# Side chains at the interface of a nanobody and a PRC-barrel protein

The nanobody covered a mixed surface on its target, a PRC-barrel domain-containing protein from Sphingomonadaceae. Nonpolar side chains on the target's strands formed a patch, accompanied by a greasy, glycine-rich loop, a helix bearing both positive and negative charges, and another loop with aromatic and acidic residues. All structures and binding effects described here were computed rather than measured, and may be mistaken.

Target sequence: MTDIVSEYRHDLIASDRVEGTVVYNRQGDKLGKISHFMVDKRSGQVRYALLSFGGFLGMGHVHYPLPWSMLAYDTDKGGYVIELAREVLEQAPHYLDEDRPAFDDAYGRNVYQYYGLIYPW

Starting nanobody, 118 residues: EVQLVESGGGLVQPGGSLTLSCAASGFTFSINIMAWYRQAPGKKRELVAGVLPNGSTKYMDSVKGRFTISRDNAKNSVYLQMNSLRAEDTAVYYCAAGRPFYPGKDYWGQGTLVTVSS

Structure prediction before any mutation:
């Protein structure tokens, strides 16, 4: 039985294939997993991928919103690579599940500015 | 060497208050998630309260409104203010530290005993 996912164009990925995908640093260390995307309803563009961790000792989740353009897919690893020092990520905007931000434009500008990117919305 | 040293435990009457302190050294305190756990005799260790680097907090339901976790990055310290103490709060309390991007590298203190008894 042929895997239906293998029939997509190589420049496309089904959203459920991205969710749960591991994110690595340049050195090959596992940083976390993508939990989901925040997609602009009008344009269909992904504003953020949420890099998520299980909470401290398994208690809850901490989320780090990443501008989507920072992720580069690596076919050999079967996951995404982000080219930043861990210290940059450790100081980045983050939140607990229960403290989810509104994801308004002020928040988005803060996240994108932290990573040195222009917030295009 | 990483060290987490708890202090402030003791004997207190029901309805009383106690402040626990945890002094940290040997790591970059400001980027760690800090937490208090407790373990009563015969029970599993359980999260009491945690605080993220950005100041966001989480509490177990039974302590909400009674306990307050706080951190002072300048002093590399985390605190647990415990008010309206009950007999069921009797436990050894542990300070713990974790890094979001280094799973499995958690640090633990040796614990401080809190006894709530008449």
């Amino acid at each position: 039985m042929t895997d239906i996912v293998s029939e997509y164009r190589h420049d496309l990925i089904a959203s459920d294939r991205v969710e749960g995908t591991v994110v690595y640093n340049r050195q090959g260390d596992k940083l976390g997993k993508i939990s989901h995307f925040m997609v602009d309803k009008r344009s269909g563009q992904v504003r953020y991928a949420l890099l998520s961790f299980g909470g401290f000792l398994g208690m809850g989740h901490v989320h780090y919103p990443l501008p989507w353009s920072m992720l580069a897919y690596d076919t050999d690893k079967g996951g995404y690579v982000i080219e930043l020092a861990r210290e940059v990520l450790e100081q980045a905007p983050h939140y607990l599940d229960e403290d989810r931000p509104a994801f308004d434009d002020a928040y988005g500008r803060n996240v994108y500015q932290y990573y040195g990117l222009i917030y295009p919305w | 060497e990483v060290q987490l040293v708890e202090s402030g435990g003791g004997l207190v009457q029901p309805g009383g208050s106690l402040t626990l302190s945890c002094a940290a050294s040997g790591f970059t305190f400001s980027i760690n998630i800090m937490a208090w756990y407790r373990q009563a005799p015969g029970k599993k260790r359980e999260l009491v309260a945690g605080v993220l680097p950005n100041g966001s907090t989480k509490y177990m339901d039974s302590v909400k409104g009674r306990f307050t976790i706080s951190r002072d990055n300048a002093k590399n310290s985390v605190y647990l203010q415990m008010n309206s103490l009950r007999a069921e709060d009797t436990a050894v309390y542990y300070c713990a530290a974790g890094r979001p991007f280094y799973p499995g590298k958690d640090y633990w203190g040796q614990g401080t005993l809190v006894t709530v008894s008449s």

Residues were numbered sequentially along each chain, not by an antibody scheme. The binder met the target with its three variable loops, CDR1, CDR2 and CDR3, and with part of its framework. Each design made one replacement in the binder and was compared with its parent, the best design up to that point.

## 1. Isoleucine 31 to valine

Replacing isoleucine 31 with valine gave a predicted gain in affinity. Both side chains, in CDR1, rested against Glu90 on the target's helix, so the extra carbon was not needed for that contact. The binder's nearby Ile33 also gained contact with target Met59, suggesting that the loop settled more comfortably. Val31 was carried forward.

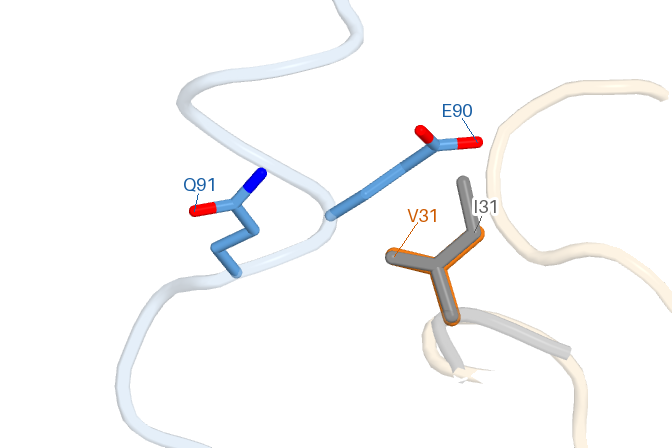
Isoleucine 31 to valine, with the old side chain in gray, the new one in orange, and target Glu90 and Gln91 in blue. Only one of the repeated predictions is pictured each time, with dashes for its possible hydrogen bonds; the text goes by what most predictions agree on, which may be fewer bonds.

## 2. Isoleucine 33 to proline

In the model, isoleucine 33 to proline seemed unfavorable to binding. This CDR1 position kept its contact with target Phe56 but lost Met59. Some new contacts formed elsewhere, while the salt bridge from binder Arg99 to target Glu90 disappeared. Proline restricts the backbone and lacks an amide hydrogen, which may have spread the disturbance beyond its own site. Ile33 stayed.

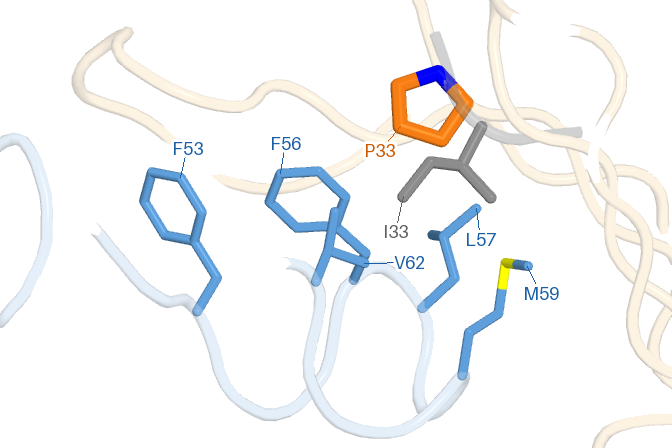
Isoleucine 33 to proline, with target Phe56, Leu57 and Met59.

## 3. Leucine 52 to methionine

Following the replacement of leucine 52 with methionine, predicted binding was greatly reduced. From CDR2, leucine had touched target Val62, His94, Tyr95 and Leu96. Methionine kept Val62 and Leu96 but traded the two rings for Met59, which lost its contact with binder Leu47. A flexible, unbranched chain probably filled this site less snugly, and the parent was retained.

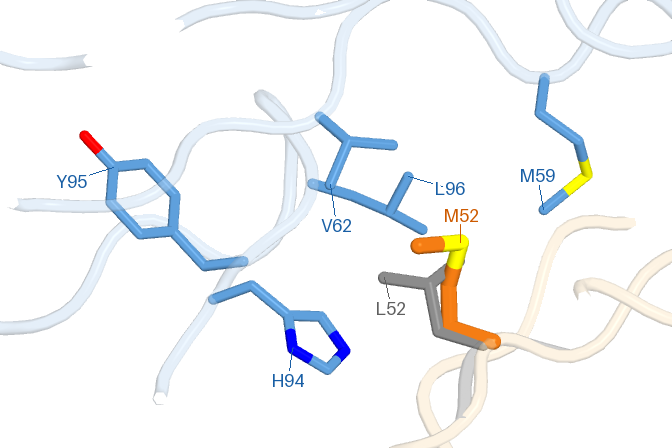
Leucine 52 to methionine, with target Met59, Val62, His94, Tyr95 and Leu96.

## 4. Leucine 52 to phenylalanine

The leucine 52 to phenylalanine design was expected to bind far more weakly than the parent. It could not be placed reliably on the target, so its contacts were unknown. Phenylalanine is hydrophobic like leucine, but its rigid ring may have been too large for the space beside target Val62 and His94. The replacement was dropped.

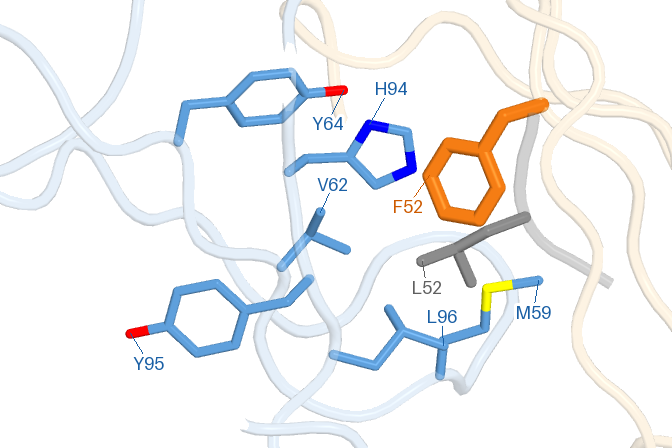
Leucine 52 to phenylalanine, with target Val62, Tyr64, His94 and Leu96.

## 5. Valine 31 to arginine

Valine 31 to arginine brought a computed loss in affinity. Arginine still lay against target Glu90 and even formed a salt bridge with it, but binder Asn54 lost the hydrogen bond from its backbone to target His94. An exposed ion pair often returns little once the costs of shedding water and ordering a long chain are paid, and that may have applied here. Val31 remained.

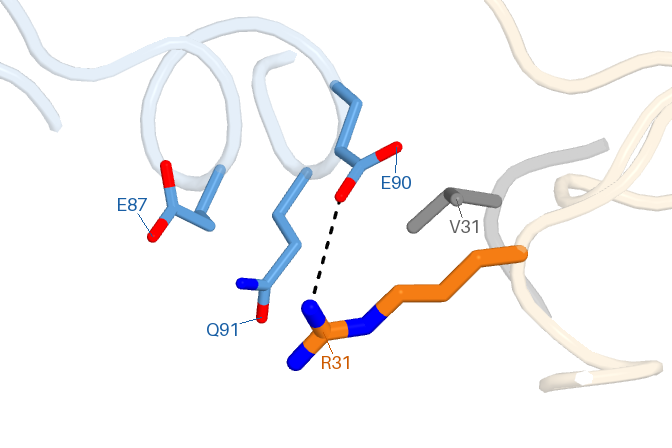
Valine 31 to arginine, with target Glu87, Glu90 and Gln91.

## 6. Asparagine 54 to serine

Placed in the parent, asparagine 54 to serine was predicted to be unfavorable. This CDR2 asparagine had made reciprocal hydrogen bonds with target His94, one from its own backbone and one to the histidine's backbone. The shorter serine kept only the former. New hydrogen bonds from binder Tyr37 and Ser56 apparently did not compensate, and Asn54 was kept.

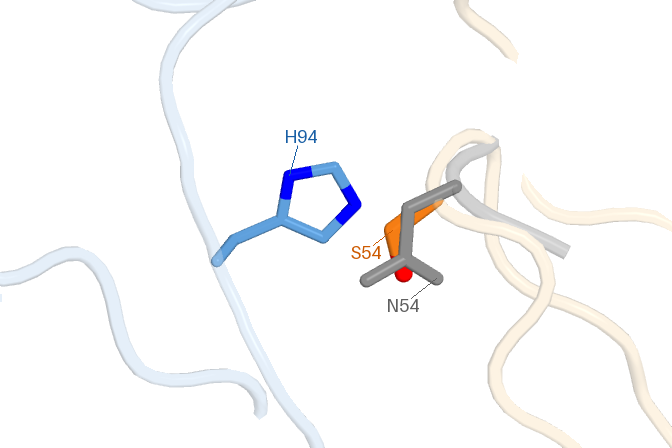
Asparagine 54 to serine, beside target His94.

## 7. Tyrosine 102 to arginine

After tyrosine 102 was changed to arginine, modelled binding was enhanced. The CDR3 tyrosine had leaned on target Arg86, and arginine did the same, bringing two positive charges close together. The contacts did not explain the gain, although flat guanidinium groups can stack despite their charge, and the target's neighboring Glu87 and Glu90 may have eased the repulsion. Arg102 joined Val31 in the parent.

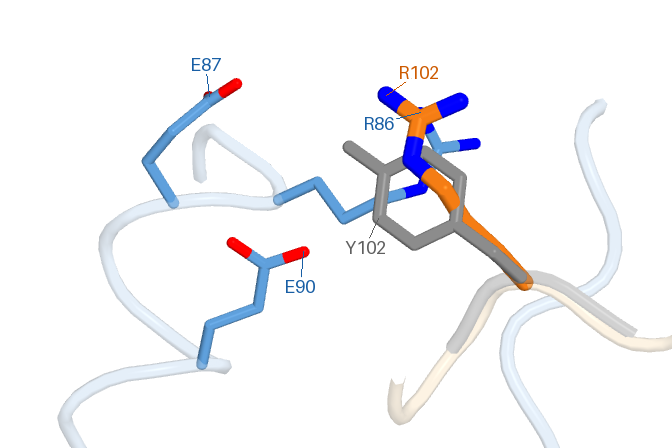
Tyrosine 102 to arginine, with target Arg86, Glu87 and Glu90.

## 8. Leucine 52 to tryptophan

Much weaker binding than the parent's was expected of leucine 52 to tryptophan. Leucine had fitted against target Val62, His94 and Leu96, whereas no trustworthy bound arrangement emerged for tryptophan. Taken with the phenylalanine result, this suggested that the site had too little room for an aromatic ring. The parent was unchanged.

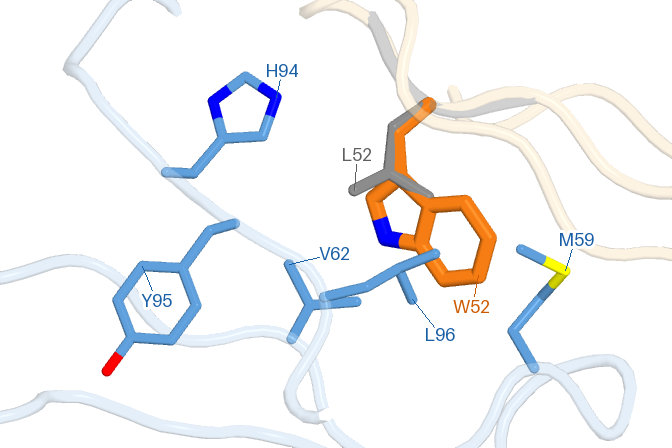
Leucine 52 to tryptophan, laid onto the parent's pose, with target Val62, His94, Tyr95 and Leu96.

## 9. Alanine 35 to tyrosine

Alanine 35 to tyrosine produced essentially no change in predicted affinity. In the parent, this CDR1 alanine had no consistent contact with the target, while tyrosine reached Met59. Neighbors rearranged too: binder Ile33 let go of target Phe53 and Phe56, which met binder Phe101 and Tyr37, respectively. The gains and losses seemed to cancel, and Ala35 stayed.

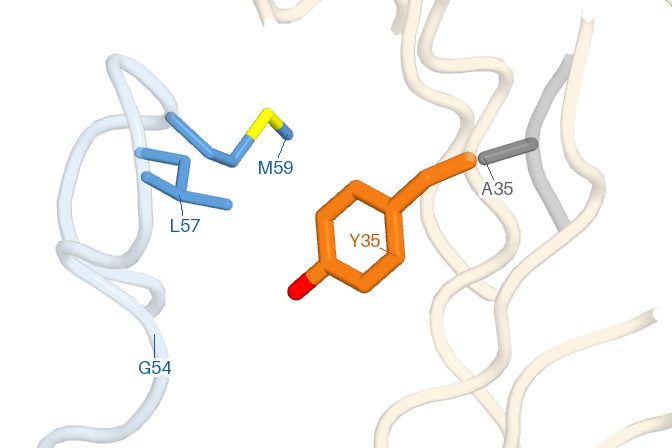
Alanine 35 to tyrosine, with target Gly54, Leu57 and Met59.

## 10. Phenylalanine 101 to leucine

Phenylalanine 101 to leucine appeared to work against binding in the calculation. The CDR3 ring had nestled among target Leu31, Leu51, Tyr64, Leu89 and Glu90, spanning strands and helix. Leucine lost Glu90, gained Phe53 and kept the rest, including a backbone hydrogen bond to target Arg86. Despite similar neighbors, the smaller side chain probably filled the space less completely. Phe101 was retained.

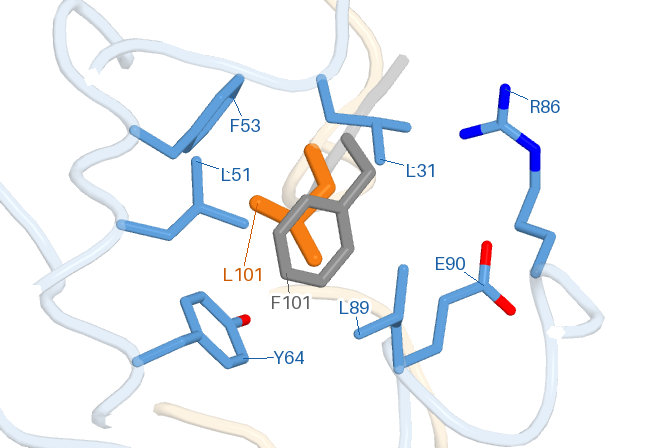
Phenylalanine 101 to leucine, with target Leu31, Leu51, Phe53, Tyr64, Leu89 and Glu90.

## 11. Leucine 52 to threonine

With leucine 52 changed to threonine, predicted binding fell. Threonine touched target His94 and Leu96 and hydrogen-bonded to the histidine, but no longer reached Val62. Binder Asn54 also altered its hydrogen bonding with His94. The new polar contacts seemed a poor exchange for nonpolar coverage, and the design was set aside.

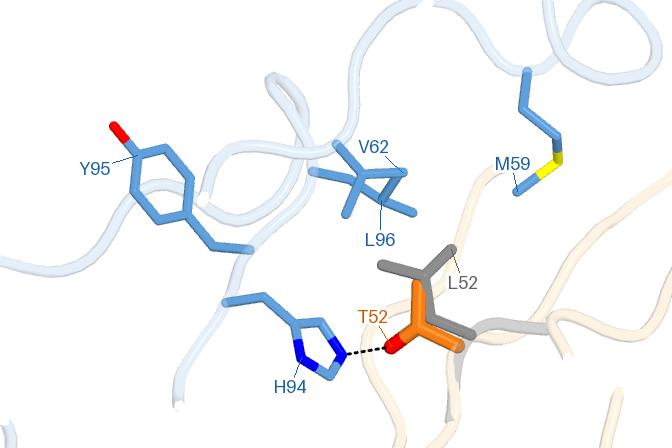
Leucine 52 to threonine, with target Val62, His94 and Leu96.

## 12. Serine 56 to glycine

The serine 56 to glycine design was expected to hold the target more weakly than the parent. This CDR2 serine had only grazed target Asp99, and glycine merely brushed Leu96 and Asp99. Contacts did not account for the loss, since binder Arg102 even gained a salt bridge to target Glu87. Glycine may instead have made the loop too flexible. Ser56 stayed.

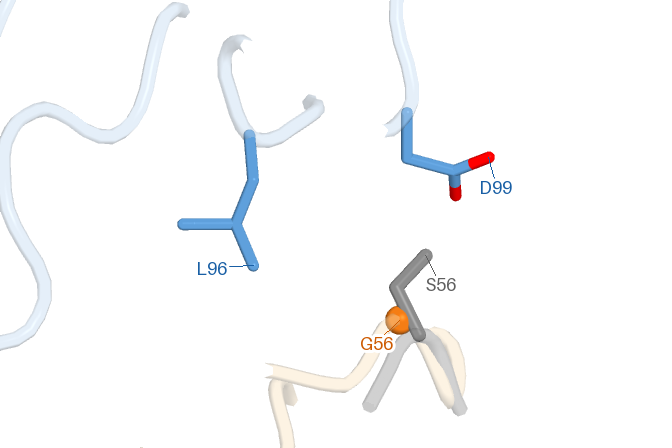
Serine 56 to glycine, with target Leu96 and Asp99.

## 13. Arginine 99 to lysine

Arginine 99 to lysine registered a loss in computed affinity. The CDR3 arginine had formed a salt bridge with target Glu90, whereas lysine made only glancing contact with target Phe56. Positive charge alone was apparently insufficient, perhaps because the bridge needed arginine's longer reach and broad hydrogen-bonding tip. Arg99 was kept.

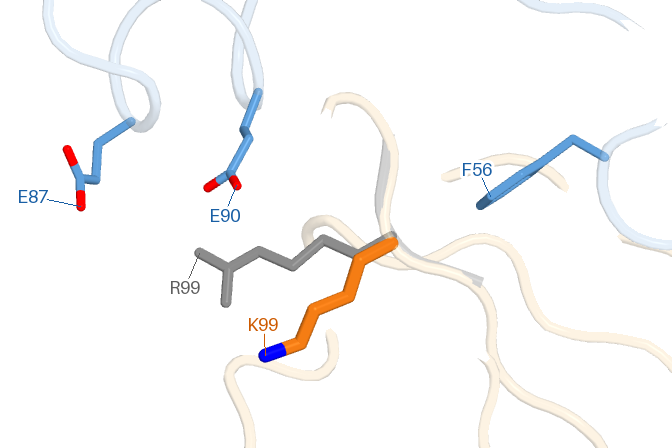
Arginine 99 to lysine, with target Phe56, Glu87 and Glu90.

## 14. Arginine 102 to glycine

In the prediction, arginine 102 to glycine seemed strongly unfavorable. Glycine gave up the close contact with target Arg86 and only skimmed that residue, Lys30 and Leu31. Binder Arg99 now lay against the like-charged Arg86 instead. Lost packing and a looser CDR3 could both have contributed, and Arg102 remained.

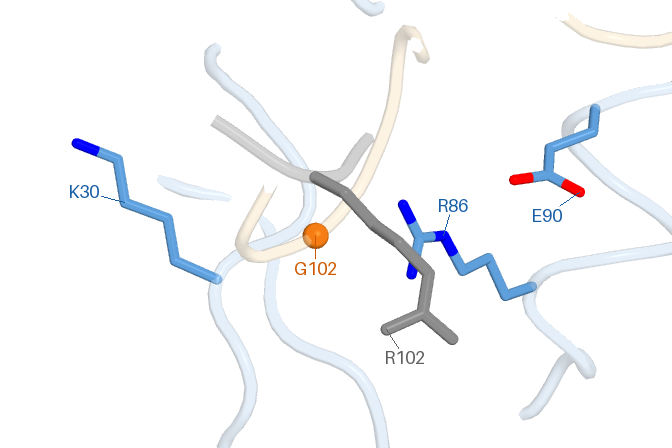
Arginine 102 to glycine, with target Lys30, Arg86 and Glu90.

## 15. Glycine 98 to proline

Following the change of glycine 98 to proline, modelled binding was reduced. Proline pressed against target Phe56, which the CDR3 glycine had scarcely reached. Meanwhile, binder Ile33 lost target Phe53, and binder Tyr37 moved its hydrogen bond along the target backbone from Leu57 to Phe56. The constrained backbone may have cost more than the new contact returned. Gly98 was retained.

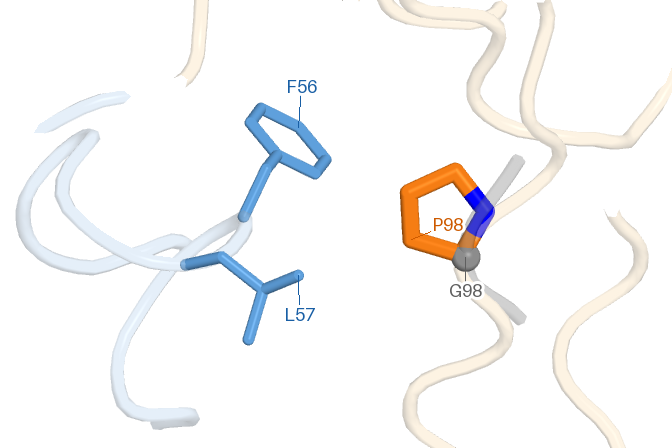
Glycine 98 to proline, with target Phe56 and Leu57.

## 16. Valine 51 to tyrosine

Valine 51 to tyrosine was expected to bind less tightly than the parent. The CDR2 valine had made only marginal contact with target Met59, and tyrosine made no lasting contact, so the interface offered little explanation. This position usually faces a nanobody's core, where a large ring could have disturbed the support for CDR2. Val51 stayed.

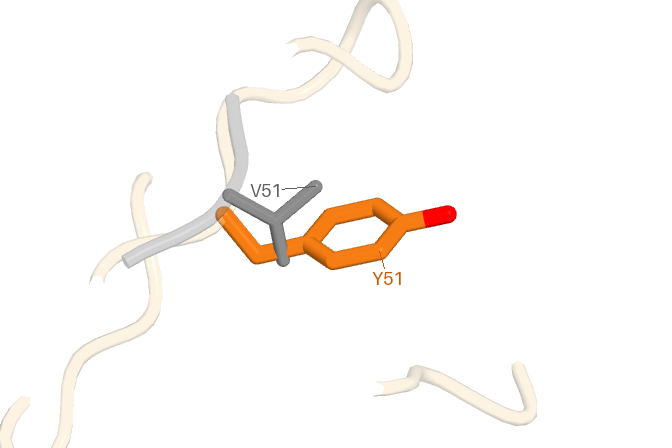
Valine 51 to tyrosine, with no target residue close enough to be drawn.

## 17. Leucine 52 to isoleucine

Leucine 52 to isoleucine yielded a gain in predicted affinity. Isoleucine kept target Val62, His94 and Leu96 and added Tyr95, which leucine had touched in an earlier parent but not in this one. Among other shifts, binder Ser56 gained a hydrogen bond to target Asp99. Moving the branch point toward the backbone probably refined the fit while preserving size and nonpolar character. Ile52 was carried forward.

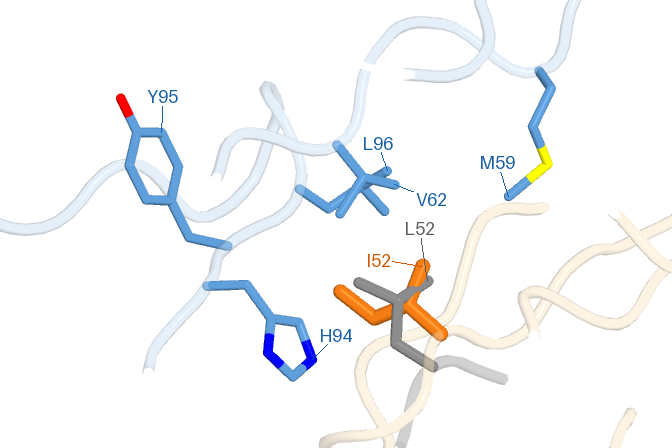
Leucine 52 to isoleucine, with target Val62, His94, Tyr95 and Leu96.

## 18. Glycine 98 to alanine

Glycine 98 to alanine seemed inconsequential for modelled binding. Glycine had no persistent target contact in this parent, and the added methyl group met target Phe56. Proline had made that contact too and fared worse, suggesting that touching Phe56 from here was worth little and that proline's ring carried its own cost. Gly98 was kept.

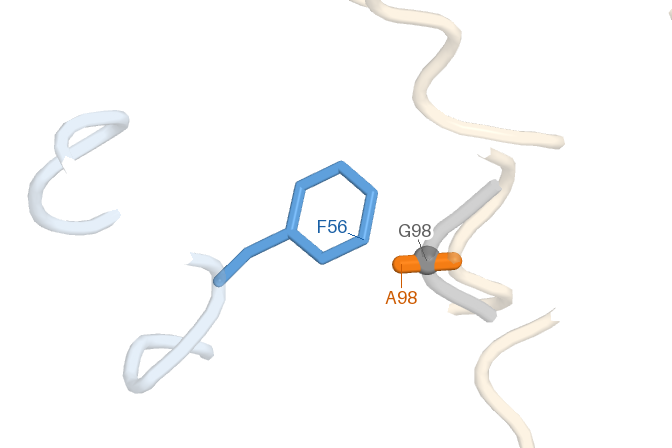
Glycine 98 to alanine, beside target Phe56.

## 19. Serine 56 to tyrosine

After serine 56 was replaced with tyrosine, predicted binding was about the same. Serine's hydrogen bond to target Asp99 gave way to a ring lying across target Leu96, Glu98 and Asp99. The broader contact may simply have balanced the lost bond, and the parent kept Ser56.

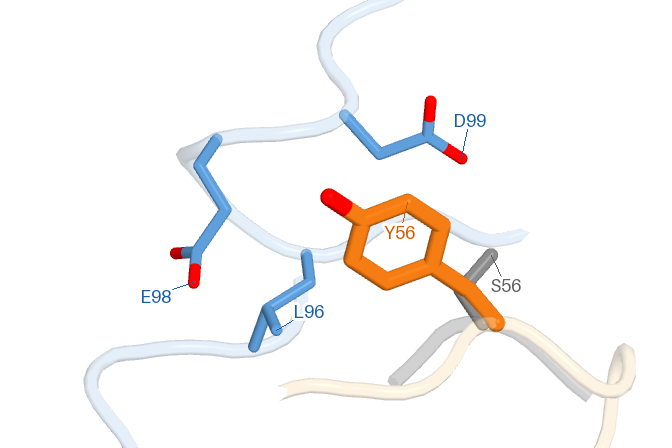
Serine 56 to tyrosine, with target Leu96, Glu98 and Asp99.

## What the predictions favored

The best design overall was design 17, which combined isoleucine 31 to valine, leucine 52 to isoleucine and tyrosine 102 to arginine. It was predicted to bind far better than the starting nanobody, although confidence in its modelled interface was only moderate.

Final sequence: EVQLVESGGGLVQPGGSLTLSCAASGFTFSVNIMAWYRQAPGKKRELVAGVIPNGSTKYMDSVKGRFTISRDNAKNSVYLQMNSLRAEDTAVYYCAAGRPFRPGKDYWGQGTLVTVSS

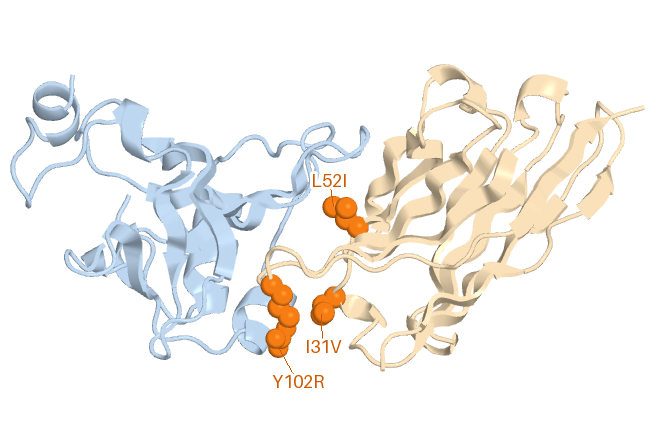
The whole final complex, with the target in pale blue, the binder in pale orange and the side chains that differ from the start as orange spheres.

In CDR2, the predictions favored a medium-sized, branched, nonpolar side chain at position 52, against target Val62 and the stretch from His94 to Leu96. Isoleucine served best, threonine fell short of leucine, and methionine and the aromatics fared far worse. Beside it, binder Asn54 was preferred to serine, probably for its reach to the backbone of target His94.

In CDR3, they favored phenylalanine at 101 for the target's hydrophobic patch, arginine at 99 to pair with target Glu90, and a substantial side chain at 102 against target Arg86, with arginine ahead of tyrosine. In CDR1, compact valine was the best residue tried at 31. The binder's Tyr37 and Leu47 covered the target loop from Phe56 to Met59, and its Lys58 paired with target Glu98, but these positions were never varied.

The predictions argued against proline at binder positions 33 and 98, glycine at 56 and 102, and a bulky ring at 51. Tyrosine at 35 or 56 and alanine at 98 were tolerated without benefit. On this surface, they favored a close fit and well-supported loops over simply adding another contact, hydrogen bond or salt bridge.